# Antibody contacts on the loops and helices of a clostridial UPF0033 domain

The site on this UPF0033 domain-containing protein from Clostridia poses a problem of mixed chemistry. Nonpolar side chains on its loops and helices lie close to acids and bases, so a binder must cover the former while accommodating the charges around them.

Target sequence: MIWELISFGEICPLPLLKAIEKYKKMEKGDVLKIVVDHSCSLKNIQEYFLKLNCSVEIDEVLNGVWEIYIKK

Starting antibody Fv: VH: EVQLVQSGPEVKKPGASIKVSCRASGYTFTKYVMTWVRQAPGQGLEWMGWIIVEYGYANSAQKFQGRVTMTTDTSTSTAYMEVRSLRSDDTAVYYCARADPDDPGSGSLAYWGQGTLVTVSS VL: DIVMTQSPLSLPVTLGQPASISCRSSRGVVTRKGTNALNWFQQRPGQSPRRLIHNASNRSSGVPDRFSGSGSRTDFTLKISRVEAEDVGVYYCMQIYDQPATFGQGTKVEIK

This is the structural model for those sequences.
Amino acid sequence: MIWELISFGEICPLPLLKAIEKYKKMEKGDVLKIVVDHSCSLKNIQEYFLKLNCSVEIDEVLNGVWEIYIKK
Amino acid sequence: EVQLVQSGPEVKKPGASIKVSCRASGYTFTKYVMTWVRQAPGQGLEWMGWIIVEYGYANSAQKFQGRVTMTTDTSTSTAYMEVRSLRSDDTAVYYCARADPDDPGSGSLAYWGQGTLVTVSS
Amino acid sequence: DIVMTQSPLSLPVTLGQPASISCRSSRGVVTRKGTNALNWFQQRPGQSPRRLIHNASNRSSGVPDRFSGSGSRTDFTLKISRVEAEDVGVYYCMQIYDQPATFGQGTKVEIK
Repeated sequence: MIWELISFGEICPLPLLKAIEKYKKMEKGDVLKIVVDHSCSLKNIQEYFLKLNCSVEIDEVLNGVWEIYIKK
Repeated sequence: EVQLVQSGPEVKKPGASIKVSCRASGYTFTKYVMTWVRQAPGQGLEWMGWIIVEYGYANSAQKFQGRVTMTTDTSTSTAYMEVRSLRSDDTAVYYCARADPDDPGSGSLAYWGQGTLVTVSS
Repeated sequence: DIVMTQSPLSLPVTLGQPASISCRSSRGVVTRKGTNALNWFQQRPGQSPRRLIHNASNRSSGVPDRFSGSGSRTDFTLKISRVEAEDVGVYYCMQIYDQPATFGQGTKVEIK
């Protein structure tokens, strides 16, 4: 299952907090897609989920807009 | 009412560690971010970092990474900030501060502790 | 890091007269939703900082209406319409747009 979080115009650490809340509801093998437009959020999200041993993939889809994929 | 009450002043020698406490009351401790700021004597304010209390995730300014640890004890609603390997230029008043309730998690620093003077001298 | 520059650094003011403090950031501190991530603090002698203004222009709870904030992106102003004796202290701007959060140098307001 693919979960989605759009966090446009939000600053650290709010996008991370929202991502964690969705992650708690996910099943193993689910993917969370996160869209952010702040580099600070990109760093926070990557660091947090790597510590949980999640697969984390990042793609800059527009200038200053990133998609982050977290697999549970 | 929101209150942040910090531990008392301390004098330390270079190379020692200090752990400052910040006891919170008047709100749900785990629902907010706790930020630490310091102020050297006669100087301005310097942001050190924050901890997301609910998840125990801390982030600090790069100049402090490796020396500073931020933790919490949710059973006592207390945040802690430890500085290791103290130097004379770590002499400062250390503050804890919490985000405004209408913008939680943003680090806007609506509520401040009273400050803890840490003096590092040989 | 985003550098915050205040001017003036020292502001002697006659009691009852207006005061104005400028804060300029090295980068835009406005989100794509139009929120300016800029706060103003007052630190009275011997006290902890007190937040006056958040989001550039929103007066915080309990702050007298003689304090107002304005500006956007890189240029911000704090105004005190009529300075009172209790307004003596140091005023700081702070951006929370990016990490590390950073403060201006401070502006010392005193009664001349």

Numbering runs sequentially along each chain. Antibody residues are marked heavy or light, and unmarked residues belong to the target. All structures and binding outcomes are computed rather than measured. Each mutant is compared with the reference, the best design up to that point.

## The light-chain loops and heavy position 57

With light A37->W + light Y97->N in place, the binder is predicted to bind better. In CDR-L1, tryptophan lies against I11, which alanine hardly reaches. In CDR-L3, asparagine hydrogen-bonds to H38, replacing tyrosine's packing and backbone hydrogen bond. Neither swap can take sole credit, and both enter the reference.

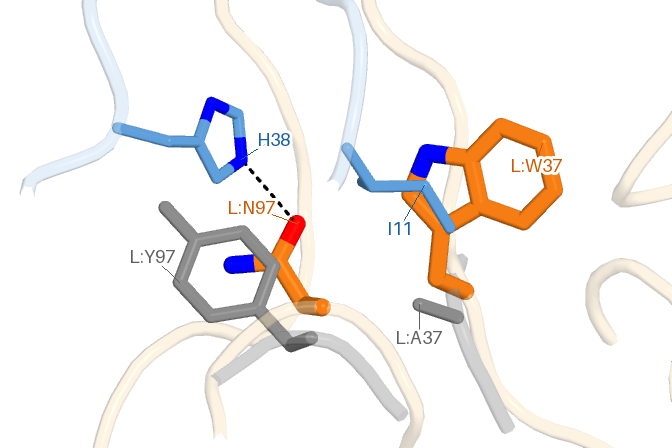
Light A37->W + light Y97->N near I11 and H38, with old side chains gray, new ones orange and target residues blue. These views use one predicted model apiece and draw its polar contacts as dashes; the text follows the consensus of the predictions, so the two can differ.

The pair heavy Y57->W + light R32->A is predicted to fall far below the reference. The CDR-H2 tyrosine normally rests on L16, N44 and Y48 and hydrogen-bonds to E47, while the CDR-L1 arginine forms a salt bridge with D37. The mutant has no reliable pose, so extra bulk and lost charge remain inseparable possibilities.

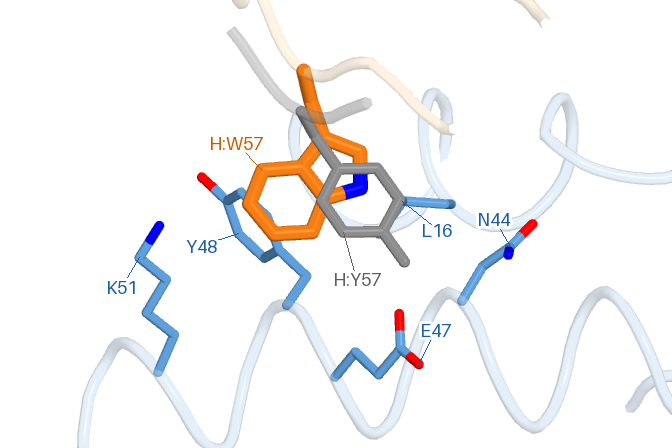
Heavy Y57->W with L16, N44, E47, Y48 and K51.

Consider light R32->N alone. It is expected to hurt binding. Asparagine hydrogen-bonds to D37 but gives up the salt bridge and arginine's hydrogen bonds to the backbone of N63 and G64, which may matter in this background.

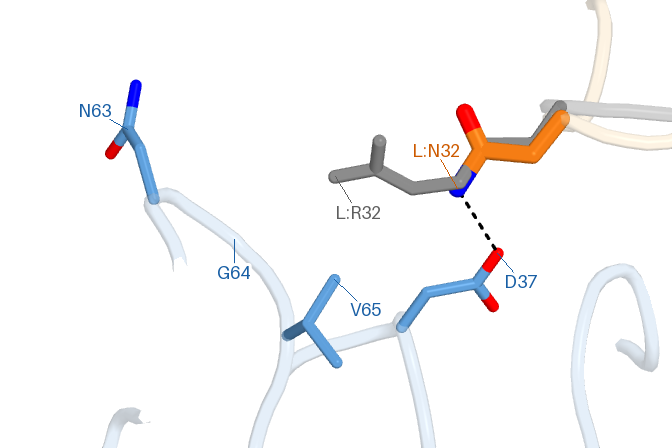
Light R32->N with D37, N63, G64 and V65.

With light Q99->E in CDR-L3, modelled binding improves, and the swap is kept. Both side chains pack on C40, so the local contact explains little. Elsewhere, light R32 gains contact with F8 and light N97 a backbone hydrogen bond to H38, while heavy E54 loses its salt bridge to K24.

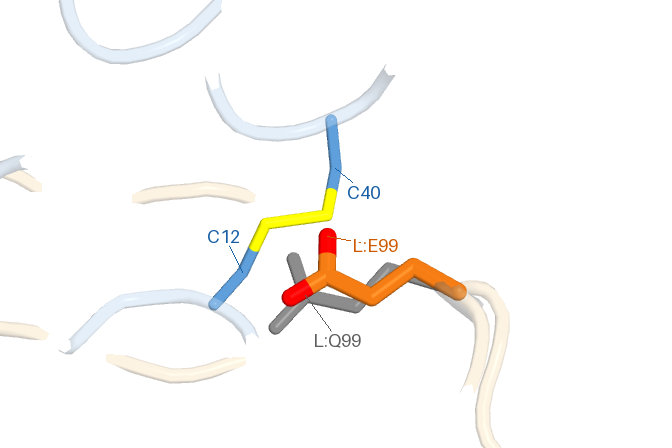
Light Q99->E with C12 and C40.

## The charged edges

Heavy E54->A, in CDR-H2, is predicted to underperform the reference by a wide margin. Removing a glutamate near the like-charged E21 might seem helpful, but alanine makes no lasting contact and the pose shifts. Heavy Y57 loses its hydrogen bond to E47, and light T31 and R32 leave G9 and F8. Why the glutamate matters is unclear.

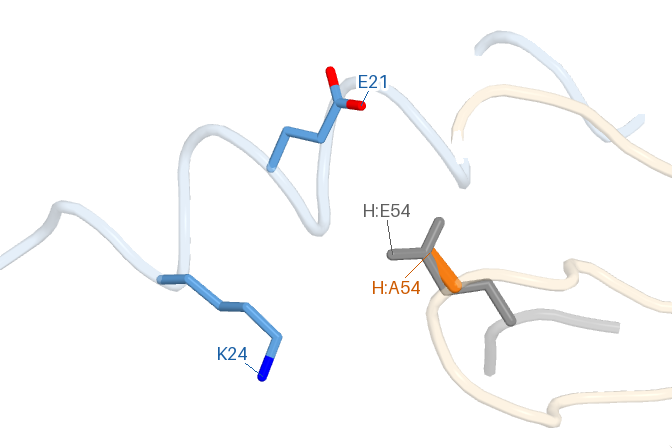
Heavy E54->A with E21 and K24.

Take light K33->R, in CDR-L1. It hurts predicted binding severely. Lysine lies against G9 and pairs with E10, whereas arginine settles on F8 and D37 in a shifted pose, and light R32 loses its own salt bridge. Charge is conserved, so side-chain shape probably matters.

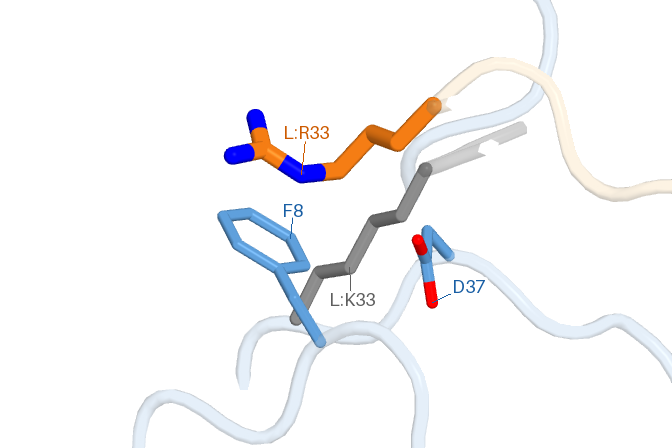
Light K33->R with F8 and D37, the old binder laid onto the new pose.

With light R32->E, the binder is expected to bind far worse. Glutamate trades the F8 contact and D37 salt bridge for contacts with N63 and G64. The pose moves, separating heavy W50 from N44 and breaking the hydrogen bond from heavy Y57 to E47. Repulsion from D37 is a plausible cause.

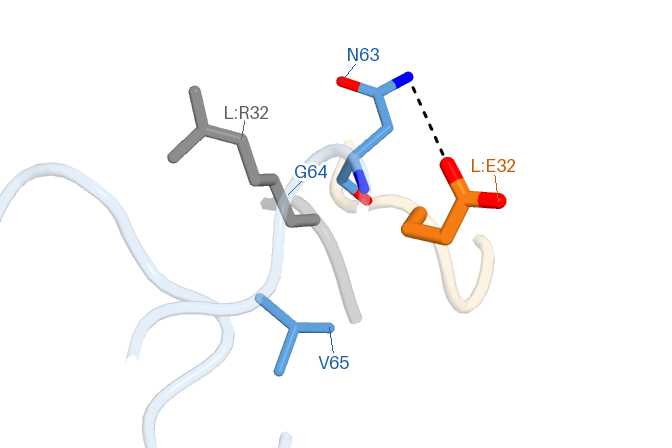
Light R32->E with N63, G64 and V65, the old binder laid onto the new pose.

## The helical face and P13

The combination heavy Y57->L + heavy G107->S trails the reference badly in the prediction. Leucine keeps Y48 but loses L16, N44 and E47, suggesting that it cannot span the surface a ring covers. In CDR-H3, glycine grazes P13 and serine makes no steady contact. The salt bridge from light K33 to E10 also disappears, and either swap could be responsible.

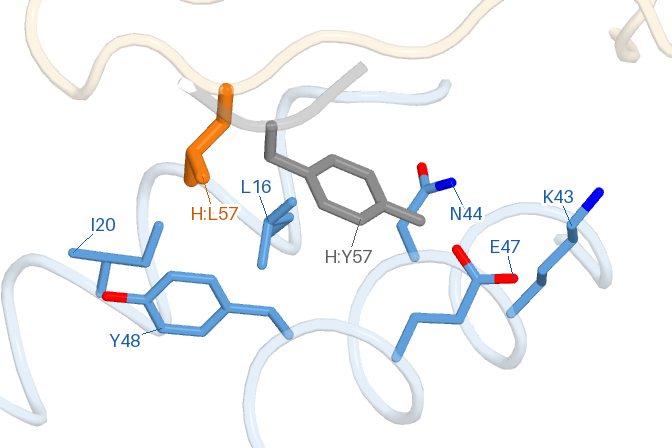
Heavy Y57->L with L16, I20, K43, N44, E47 and Y48.

Next comes heavy G105->Y, also in CDR-H3. It helps predicted binding and joins the reference. Glycine only brushes P13, L14 and L17, whereas tyrosine packs against L17, probably burying more of that nonpolar side chain.

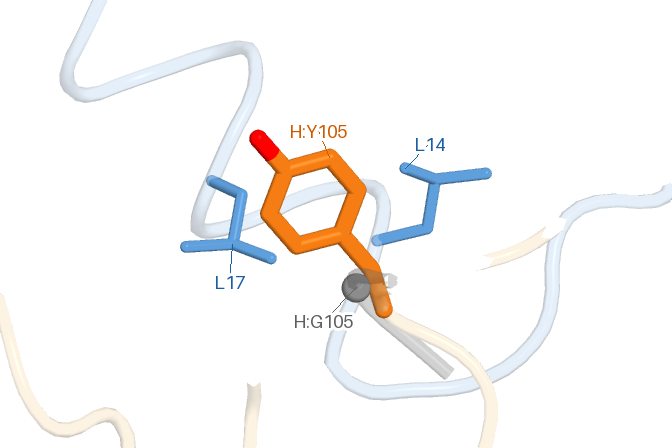
Heavy G105->Y with L14 and L17.

With heavy I52->H in CDR-H2, computed binding is far worse. Isoleucine covers both P13 and L17, but histidine keeps only L17. Heavy W50 and Y57 also leave N44, and heavy Y55 loses a hydrogen bond to K24. A flat, polar ring seems poorly suited to this hydrophobic spot.

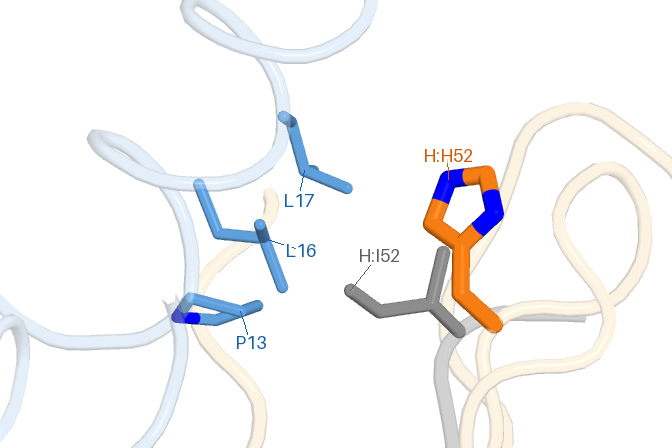
Heavy I52->H with P13, L16 and L17.

## The loops around G9 and H38

Light T31->S, in CDR-L1, is predicted to roughly match the reference, which keeps threonine. Both residues rest on G9, so threonine's methyl group appears to contribute little.

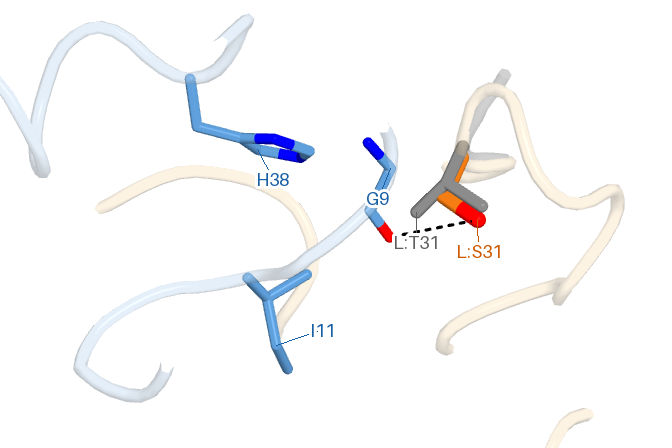
Light T31->S with G9, I11 and H38.

Consider light N97->R. It is expected to hurt binding. Asparagine now only skims I11 and H38, while arginine packs against H38. Closer contact brings no benefit, and the contacts do not reveal why.

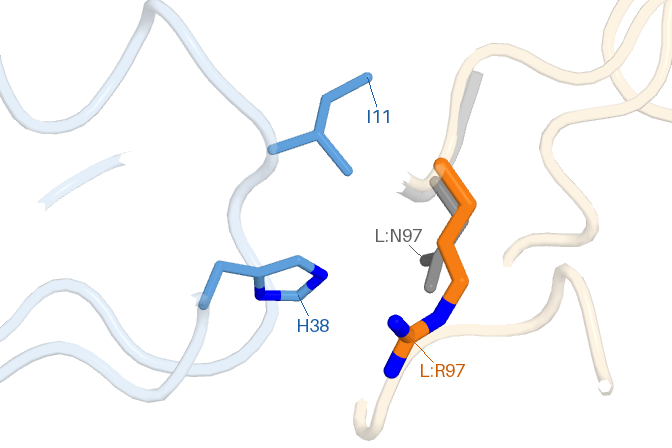
Light N97->R with I11 and H38.

With light R32->N in the current background, predicted binding is about the same, and arginine stays. Asparagine again replaces the D37 salt bridge with a hydrogen bond, but now also bonds to the backbone of G9. That may offset the loss, showing how a swap's effect can depend on its setting.

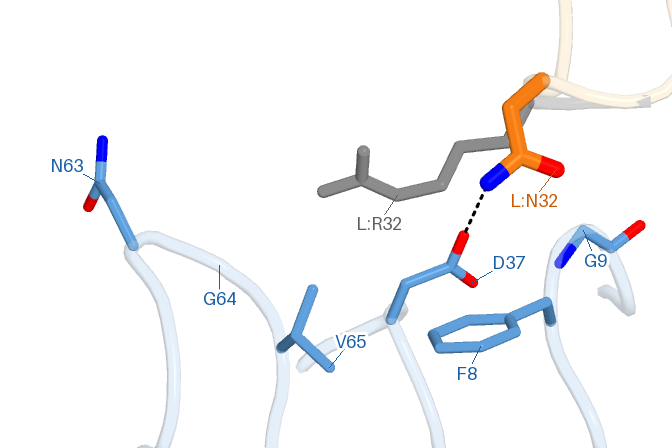
Light R32->N with F8, G9, D37, N63, G64 and V65.

## CDR-H2, CDR-L3 and their neighbours

Heavy Y57->F + light E99->R is predicted to underperform the reference greatly. Phenylalanine still covers L16, E47 and Y48 but loses N44 and the hydrogen bond to E47. Arginine reverses the charge beside C40 and also reaches C12, while heavy N59 loses a hydrogen bond to K43. The two swaps' effects cannot be separated here.

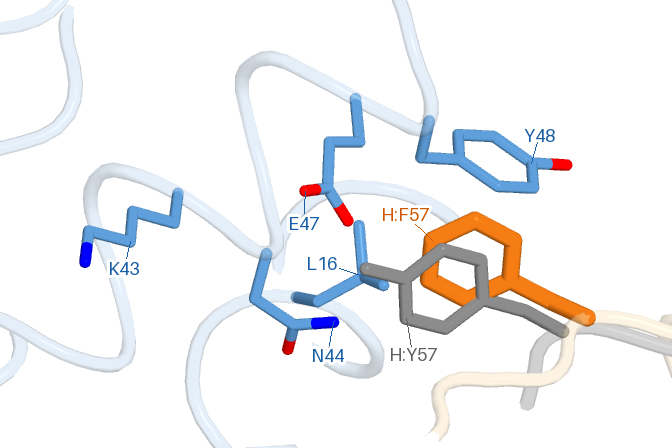
Heavy Y57->F with L16, K43, N44, E47 and Y48.

Take heavy Y55->K + heavy N59->L, both in CDR-H2. They hurt modelled binding severely, leaving no trustworthy pose. In the reference, tyrosine lies across L17, I20 and K24 and hydrogen-bonds to K24, while asparagine bonds to K43. Lysine may be repelled by K24, and leucine's side chain cannot hydrogen-bond, so either could contribute.

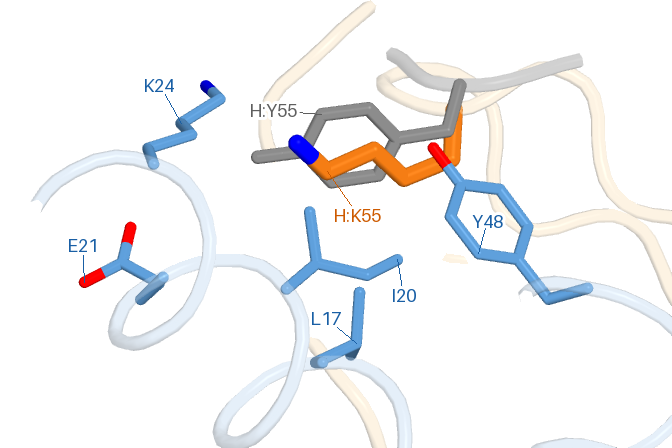
Heavy Y55->K with L17, I20, E21, K24 and Y48, the mutant laid onto the earlier design's pose.

With light I96->D + light E99->Q in CDR-L3, the binder is expected to bind far worse. Aspartate scarcely reaches I11, against which isoleucine packs, and brings charge to a nonpolar contact. Glutamine keeps C40 but undoes an earlier favorable swap, so the loss may be shared.

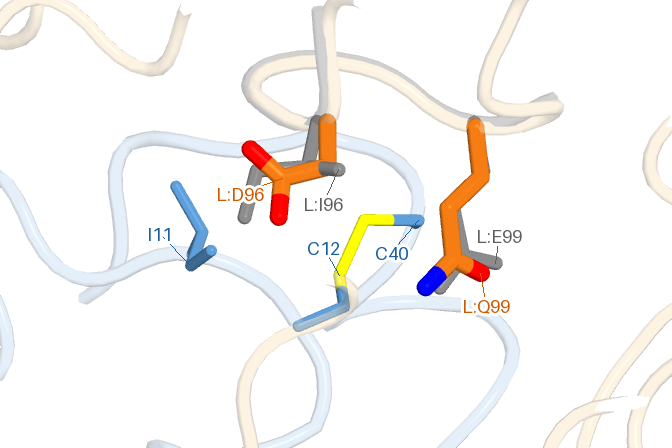
Light I96->D + light E99->Q with I11, C12 and C40.

Light N97->Y, which restores the starting residue, falls far short of the reference in the prediction. Tyrosine regains its packing and backbone hydrogen bond at H38, but light E99 leaves C40 and heavy Y55 loses its bond to K24. As with arginine, a larger side chain may fit locally at the expense of the whole interface.

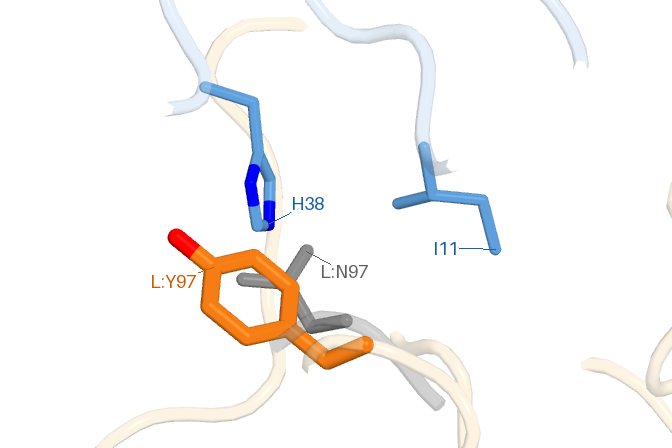
Light N97->Y with I11 and H38.

Consider heavy V33->L + heavy Y57->F. The pair helps predicted binding, and both swaps are kept. In CDR-H1, leucine packs on P13, which valine only grazes. Phenylalanine retains L16, N44, E47 and Y48 without the hydrogen bond. The hydroxyl thus seems dispensable here, which casts suspicion on light E99->R in the earlier pairing, although neither swap is tested alone.

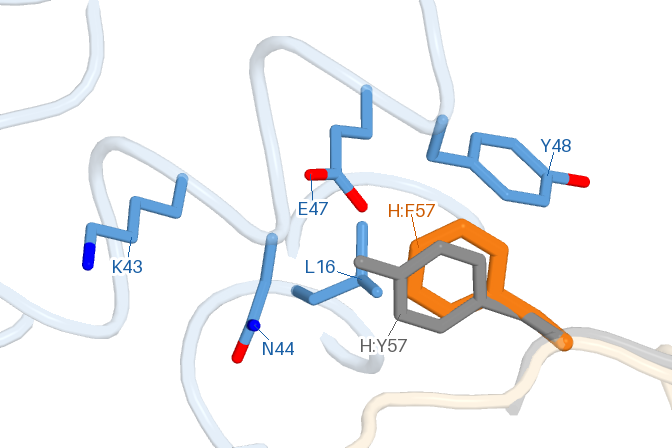
Heavy Y57->F with L16, K43, N44, E47 and Y48.

## What the site asks of a binder

The best design carries heavy V33->L + heavy Y57->F + heavy G105->Y + light A37->W + light Y97->N + light Q99->E. It is predicted to bind far better than the start, with a confidently modelled interface.

Final sequence: VH: EVQLVQSGPEVKKPGASIKVSCRASGYTFTKYLMTWVRQAPGQGLEWMGWIIVEYGFANSAQKFQGRVTMTTDTSTSTAYMEVRSLRSDDTAVYYCARADPDDPYSGSLAYWGQGTLVTVSS VL: DIVMTQSPLSLPVTLGQPASISCRSSRGVVTRKGTNWLNWFQQRPGQSPRRLIHNASNRSSGVPDRFSGSGSRTDFTLKISRVEAEDVGVYYCMQINDEPATFGQGTKVEIK

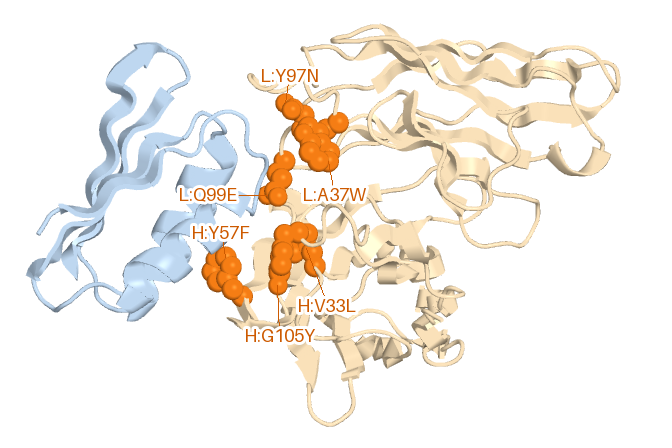
The final complex, with the target pale blue, the binder pale orange and side chains that differ from the start shown as orange spheres.

The predictions favor broad nonpolar coverage of P13, L17 and I11. Heavy L33, W50 and I52 meet P13, heavy I52, Y55 and Y105 meet L17, and light W37 and I96 meet I11. At heavy 57, phenylalanine or tyrosine spans L16, N44, E47 and Y48, whereas leucine and tryptophan appear only in poorly ranked pairs.

Around this core, the predictions favor lysine at light 33 for E10, arginine at light 32 for D37, a compact asparagine at light 97 and glutamates at light 99 and heavy 54, though these glutamates' roles are unexplained. Serine is tolerated at light 31, as is asparagine at light 32 in one background. They disfavor an acid facing D37, arginine at light 33, histidine at heavy 52, alanine at heavy 54 and bulky side chains at light 97.